A nanobody against the ribosomal silencing factor RsfS

The target was RsfS, a bacterial protein that binds the large ribosomal subunit and keeps it from joining the small one. The site was a face of beta strands bordered by loops and helices, and the binder was a nanobody of 117 residues.

The target sequence: MEPLELAKKVVEILDELKAENIVMLDVKGMTPMCDYFVIATIISPLQSQAIVDRLEQFGKQQKVPRNLEGGPSSKWILVDLGDVIVHLFGKEERLYYNLEELWKRKS

The starting nanobody: QVQLQESGGGLVQAGGSLRLSCKASGIYVFLRTMTWYRQAPGKERELVALIEINGSTNTVDSVKGRFTISRDNVQNTVYLEMNNLKPEDTAVYYCNAENPPLGANYWGQGTQVTVSS

Structure prediction before any mutation:
Amino acid sequence: MEPLELAKKVVEILDELKAENIVMLDVKGMTPMCDYFVIATIISPLQSQAIVDRLEQFGKQQKVPRNLEGGPSSKWILVDLGDVIVHLFGKEERLYYNLEELWKRKS
Amino acid sequence: QVQLQESGGGLVQAGGSLRLSCKASGIYVFLRTMTWYRQAPGKERELVALIEINGSTNTVDSVKGRFTISRDNVQNTVYLEMNNLKPEDTAVYYCNAENPPLGANYWGQGTQVTVSS
């Protein structure tokens, strides 16, 4: 699956599970580590666990990497799917770390 | 498995320069606060310099203007450029990676820097 299609499927999963303010960032050429960040706000440990379970199942089906950092109660959870890195933030942590500003393209 | 590997230490004359490297594997340095600490014999470990996730840097007053922390996201490596070295800079230098929301804290094994007078 192409990296953009993978990122779009991740956005669909996050939307189905009610993650808030879902943003996809094209980071191709800014790092060799991936092509896209997908960033969303999470509200509860139950929502976080459901999202992580779905992303790990999806990654397995797509035969892509599935590296996880953070647990369900963490305020920043990272799911590394290879070409796509998913960032799940609590609202306050999302504003503080501001990855969207740091990694936006300056065109 | 997460690993931080320091290198670039050694013996140098006072006034000399060294560049320390901390290569990370299993984590990305651009998603961590990366910090250099040092520990001289008989002293407590002390912070030397850090670089935050947003790229902001901070150095302690005793090395300000002489030491510079930086990172290379492509090589997944953090550097400490040490200039105008003094005998009091003699210590084991440690690389640290932390991300407070995750609670994880990782340490390298250290590299010896010895500054002769």

The target's strands presented Phe37, Trp76, Leu78, Ile85 and His87, along with the acidic Glu69 and Asp80. A loop supplied Met33, and the helices supplied Tyr97, Leu99, Leu102 and Trp103. I number residues sequentially along each chain, without an antibody scheme. Every structure and every shift in binding came from a computational model, and none was measured. Each variant was built on the best design so far, which I call the baseline, and compared with it.

We begin with I53E + L102K, which likely made the nanobody a far looser binder than the starting design. The binder's Ile53, in CDR2, had rested against the target's Trp76 and Tyr97, while its Leu102, in CDR3, lay against Glu69 and Trp76. The variant could not be placed reliably on the target. Putting charges beside those aromatic rings was plausibly costly, though the two changes could not be judged separately.

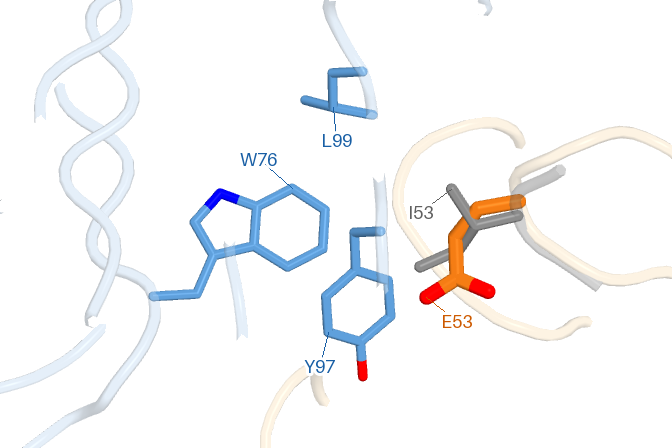
I53E, with the variant laid onto the earlier design's pose, shows the old side chain in gray, the new one in orange, and the target's Trp76, Tyr97 and Leu99 in blue. In every panel, a dashed line is a polar contact in that particular model; the discussion ignores those that don't recur across predictions.

What F30L + N54F produced was much weaker predicted binding. In CDR1, the binder's Phe30 had leaned on the target's Phe37 and Trp103, and in CDR2 its Asn54 had touched the target's Leu102. One change removed a ring and the other added one at a small polar position. No trustworthy pose emerged, so the contacts could not say which mattered.

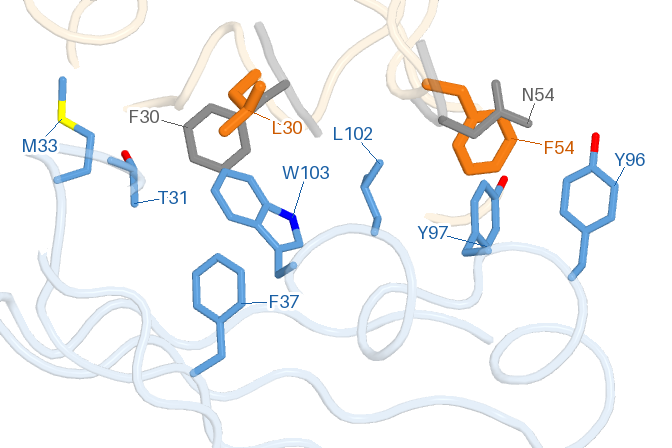
F30L + N54F is shown with target residues including Phe37, Leu102 and Trp103.

With Y28N + R32S, predicted binding worsened. The binder's Tyr28, in CDR1, had covered the target's Met33 and Ile85 and hydrogen bonded to Asp80, while its Arg32 formed a salt bridge with Glu69. The model found no convincing arrangement for the variant. Both replacements were shorter, and they may have been unable to reach those partners.

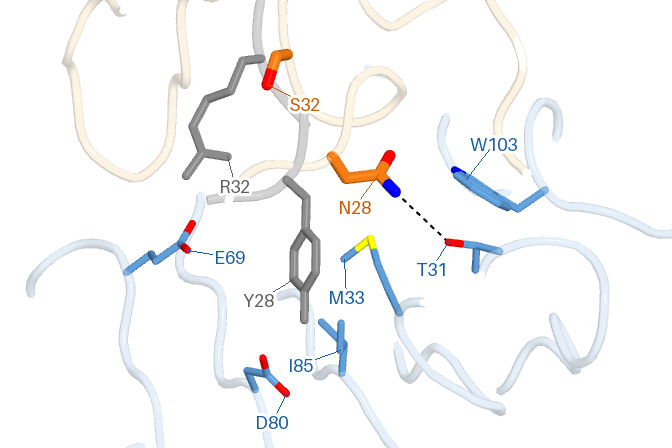
Y28N + R32S is shown with target residues including Met33, Glu69, Asp80 and Ile85.

L31K + L102V likely made the nanobody a looser binder. Its Leu31, in CDR1, had sat among the target's Trp76, His87 and Leu99, and the new pose was too uncertain to read. Lysine would bring a charge into largely nonpolar surroundings, which made it a suspect, but valine also shortened the side chain facing the target's Glu69 and Trp76.

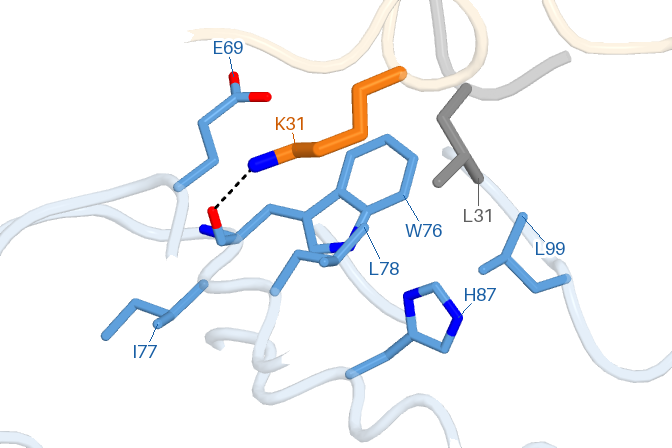
L31K is shown with target residues including Trp76, Leu78, His87 and Leu99.

What P101G produced was essentially unaltered binding in the model. The binder's Pro101, in CDR3, had pressed against the target's Trp76 and Tyr97, whereas glycine only grazed those rings and Ser74. The proline ring therefore seemed dispensable, and the starting design remained the baseline.

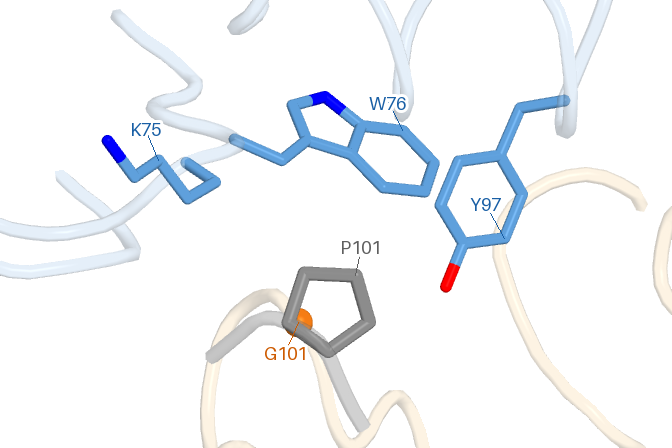
P101G is shown with the target's Lys75, Trp76 and Tyr97.

With R32H + P101A, predicted binding improved. The binder's His32 replaced the salt bridge to the target's Glu69 with a hydrogen bond, and Ala101 kept the packing on Trp76 and Tyr97. Elsewhere, the binder's Tyr28 settled against Asp80, and its Leu102 gained a backbone hydrogen bond with the target's Gly70. Alanine may have let the loop adjust while retaining some packing, but neither change was tested alone. Both went into the new baseline.

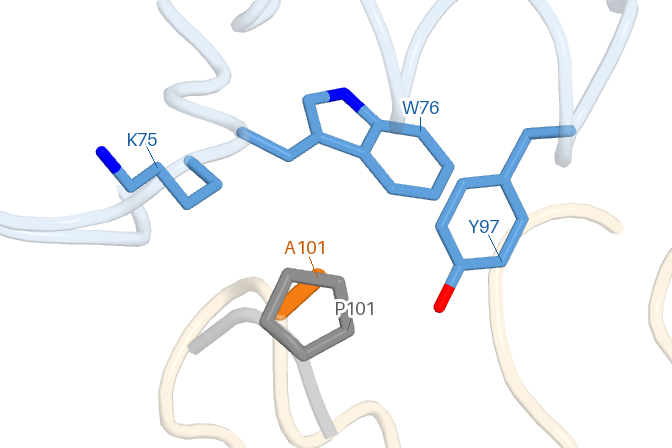
P101A is shown with the target's Lys75, Trp76 and Tyr97.

Y28F + I53T likely made the nanobody a much looser binder, and its position on the target became uncertain. Phenylalanine lacked the hydroxyl with which the binder's Tyr28 had bonded to the target's Asp80. Threonine offered less nonpolar surface than Ile53 to the target's Trp76 and Tyr97. Either loss could have been responsible.

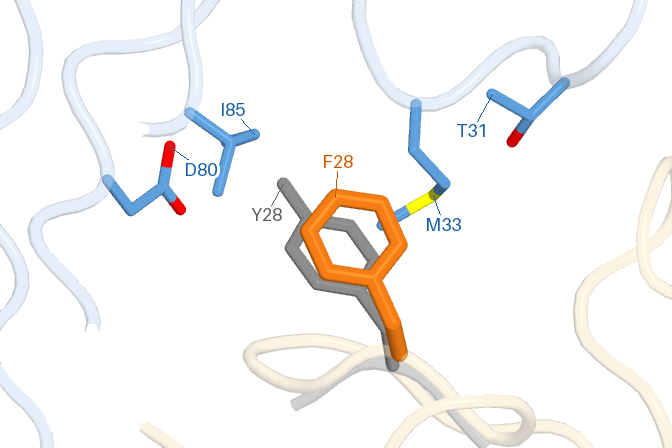
Y28F is shown with the target's Thr31, Met33, Asp80 and Ile85.

What F30A + N54D produced was far tighter predicted binding. The binder's Phe30 had contacted the target's Thr31, Phe37 and Trp103, while alanine only brushed Met33 and Trp103. Asp54 touched the target's Leu102, as asparagine had. The binder's Leu31 gained the target's Met33, and its framework residue Val74 lost Pro32. These contacts did not readily explain so large a gain. Removing the ring may have let CDR1 seat better, but the credit belonged to the pair, and both were carried forward.

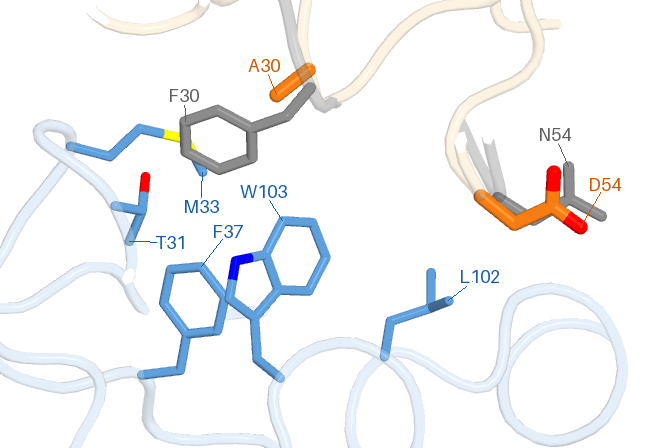
F30A + N54D is shown with the target's Thr31, Met33, Phe37, Leu102 and Trp103.

With H32Y, predicted binding held about level. Tyrosine at this binder position hydrogen bonded to the target's Glu69, just as histidine had. The carboxylate apparently accepted either donor, and the baseline kept His32.

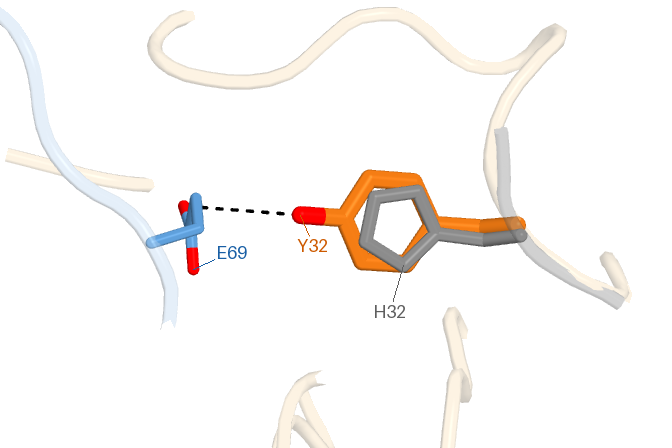
H32Y is shown with the target's Glu69.

Y28E likely made the nanobody a far looser binder, with no dependable pose. This time the binder's Tyr28 was changed alone. Glutamate gave up the ring that had covered the target's Met33 and Ile85, and it would put a negative charge where a hydroxyl had bonded to Asp80. Lost packing and repulsion could both have contributed.

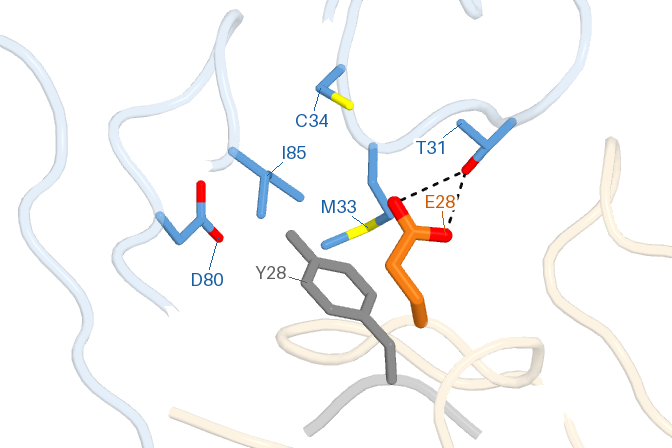
Y28E is shown with target residues including Met33, Asp80 and Ile85.

What Y28K produced was weaker predicted binding. The binder's lysine still lay along the target's Met33 and Ile85, but despite its opposite charge it did not pair with Asp80. The binder's Leu31 shifted from the target's Trp76 to Leu78, and new contacts from its Ala30 and Val74 did not make up the difference. The site seemed to favor tyrosine's shape and hydrogen bond over a simple positive charge.

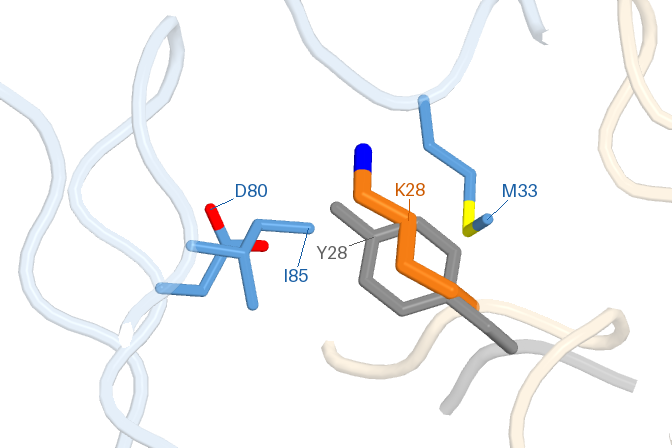
Y28K is shown with the target's Met33, Asp80 and Ile85.

With L31D, predicted binding worsened sharply. In this baseline, the binder's Leu31 nestled against the target's Met33, Trp76 and Trp103. The model could not settle on a pose for the aspartate variant. A short, charged side chain would fill that hydrophobic pocket poorly and pay heavily for shedding its water, a reading that also fitted the earlier variant with lysine here.

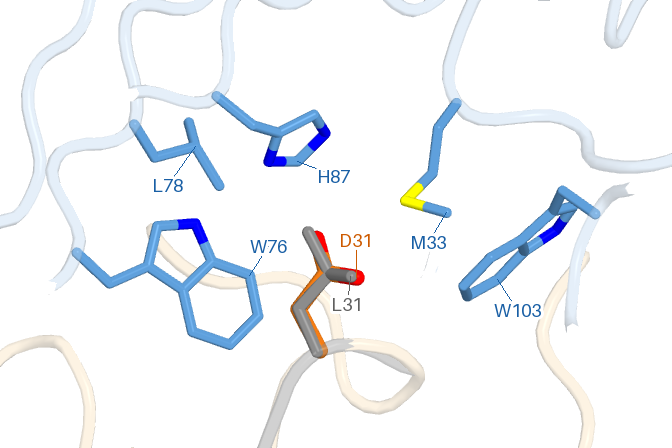
L31D, with the variant laid onto the earlier design's pose, is shown with the target's Met33, Trp76, Leu78, His87 and Trp103.

L31F likely made the nanobody a tighter binder. Phenylalanine kept leucine's contacts with the target's Met33, Trp76 and Trp103 and also reached Phe37, Leu78 and His87. Around it, the binder's Ile27 met the target's Glu69, its Ala30 met Met33, and its Val74 regained Pro32. The larger nonpolar ring appeared to fill the pocket more completely, and this variant became the baseline.

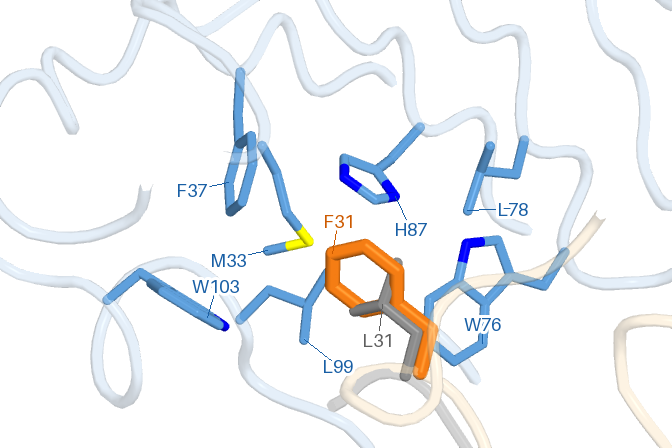
L31F is shown with target residues including Met33, Phe37, Trp76, Leu78, His87 and Trp103.

What H32F produced was little difference in predicted binding. Phenylalanine could not make histidine's hydrogen bond and scarcely met the target's Glu69. However, the binder's Tyr106 now packed against that glutamate and bonded to it, which may have compensated. The binder's Ile27 also lost Glu69, and its Phe31 lost Trp103. His32 stayed in the baseline, although its hydrogen bond looked replaceable.

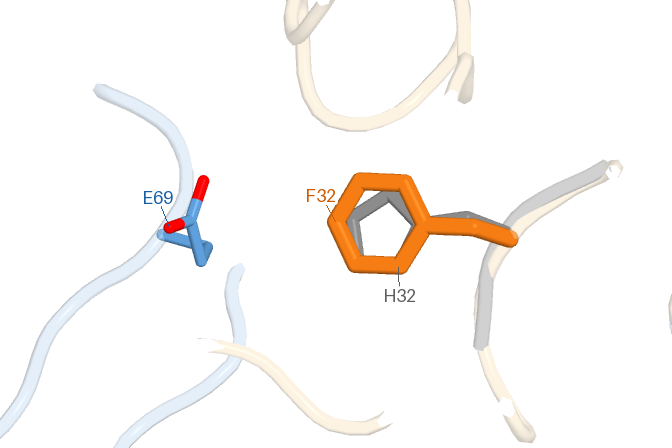
H32F is shown with the target's Glu69.

With F31Y + I53R, predicted binding worsened greatly, and the model offered no credible pose. Tyrosine added a hydroxyl to the binder's ring in the hydrophobic pocket. Arginine put a long, charged side chain where Ile53 had met the target's Trp76 and Tyr97. Both made nonpolar contacts more polar, and this variant could not separate their effects.

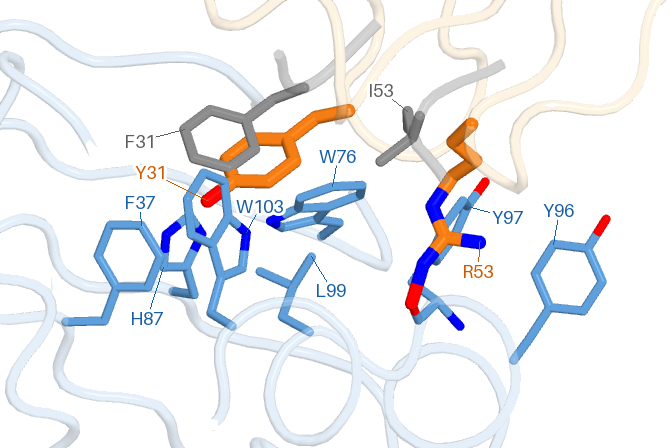
F31Y + I53R is shown with target residues including Phe37, Trp76, His87, Tyr97 and Trp103.

Y28D + L102V likely made the nanobody a looser binder. The binder's Asp28 kept the target's Met33, but lost Ile85 and the hydrogen bond, and sat close to the like charge of Asp80. Its Val102 kept the target's Glu69 and Trp76, lost Ile77, and gained a backbone hydrogen bond to Ser74. The binder's Ile27 and Ala30 also lost their contacts. Given the other results at position 28, aspartate was the likelier cause, though valine might have contributed.

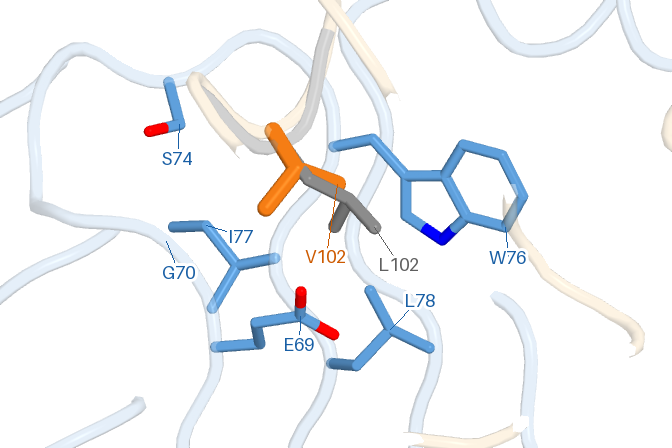
L102V is shown with target residues including Glu69, Ser74, Trp76 and Ile77.

What F31Y produced on its own was much weaker predicted binding. The binder's tyrosine still touched the target's Met33, Trp76, Leu78 and His87, but no longer Phe37 or Trp103, and the binder's Leu102 came away from Ile77. The pocket seemed unable to accommodate the hydroxyl, for which no hydrogen bond appeared. This change could therefore have accounted for the earlier loss with I53R, leaving the arginine's own effect unknown.

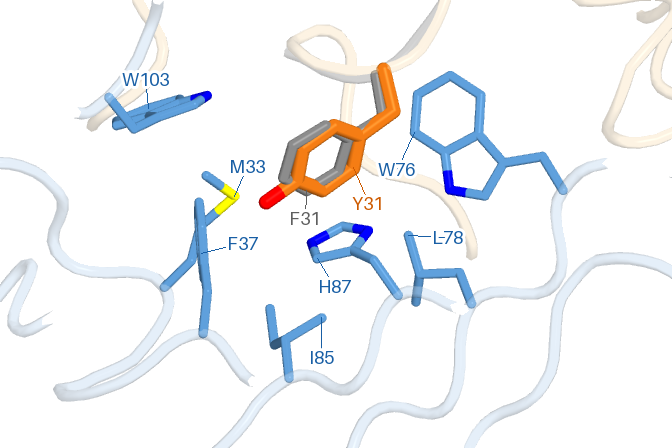
F31Y is shown with target residues including Met33, Phe37, Trp76, Leu78, His87 and Trp103.

With F31L + L102I, predicted binding roughly held. Back at binder position 31, leucine kept the target's Met33, Leu78 and His87 but gave up Phe37, Trp76 and Trp103. The binder's Ile102 kept Glu69 and Trp76, exchanged Ile77 for Leu78, and made a backbone hydrogen bond to Ser74. Its Tyr106 bonded to Glu69, while its Ile27 and Val74 lost contact. Since phenylalanine had earlier outperformed leucine, the isoleucine may have offset a loss, but it was never tested alone. The baseline was retained.

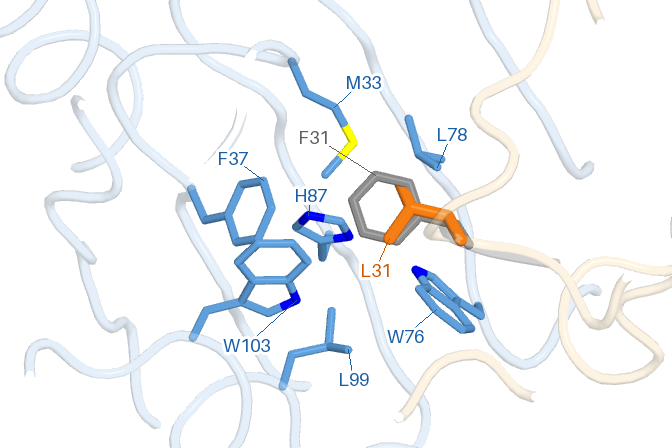
F31L is shown with target residues including Met33, Phe37, Trp76, Leu78, His87 and Trp103.

F31Y + L102K likely made the nanobody a far looser binder. The binder's Lys102 formed a salt bridge with the target's Glu69, made a backbone hydrogen bond to Ser74, and still lay on Trp76. But Tyr31 again lost the target's Phe37 and Trp103, although it reached Leu99, and the binder's Ala30 and Ala101 slipped off Met33 and Trp76, respectively. The tyrosine probably dominated, and an attractive salt bridge did not rescue it.

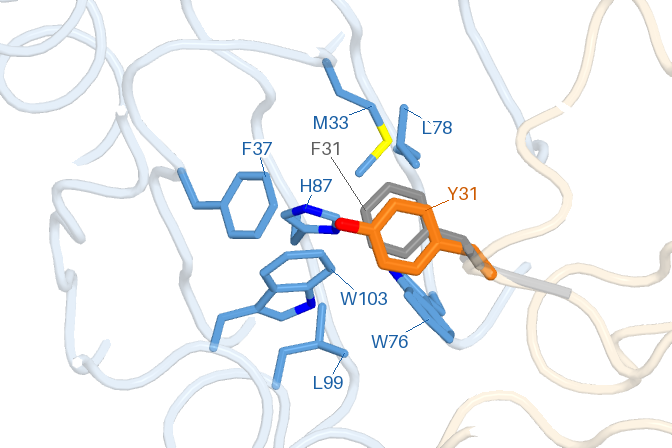
F31Y is shown with target residues including Phe37, Trp76, His87, Leu99 and Trp103.

The best design overall was the one reached with L31F, carrying F30A + L31F + R32H + N54D + P101A relative to the start. It was predicted to bind far more tightly than the starting nanobody, and its interface was modelled with confidence.

The final sequence: QVQLQESGGGLVQAGGSLRLSCKASGIYVAFHTMTWYRQAPGKERELVALIEIDGSTNTVDSVKGRFTISRDNVQNTVYLEMNNLKPEDTAVYYCNAENPALGANYWGQGTQVTVSS

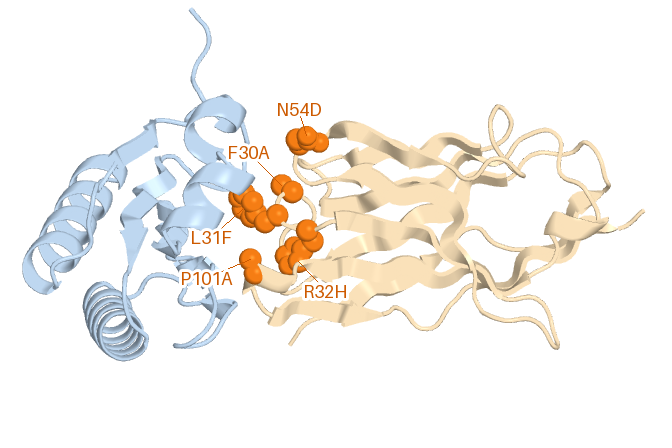
The whole final complex is shown with the target in pale blue, the binder in pale orange, and the side chains that differ from the start as orange spheres.

So what did this target want from a binder? The predictions favored two aromatic anchors in CDR1. One was phenylalanine at position 31, filling the pocket formed by the target's Met33, Phe37, Trp76, Leu78, His87 and Trp103, with leucine a workable alternative. The other was tyrosine at position 28, covering the target's Met33 and Ile85 while hydrogen bonding to Asp80. Beside them, a small alanine at binder position 30 was favored together with aspartate at 54, although that aspartate had no clear contact in the final model. Position 32, facing the target's Glu69, accepted histidine, tyrosine or phenylalanine.

Around the target's Trp76 and Tyr97, the favored design used nonpolar side chains, with isoleucine at binder position 53, alanine at 101, and leucine, or perhaps isoleucine, at 102. Its Ala101 also made backbone hydrogen bonds with the target's Lys75 and Trp76. These preferences were less certain, because they rested mostly on paired changes. The clearest things to avoid, according to the predictions, were a charge of either sign in place of the binder's Tyr28, and a charge or even a single hydroxyl on the side chain at position 31.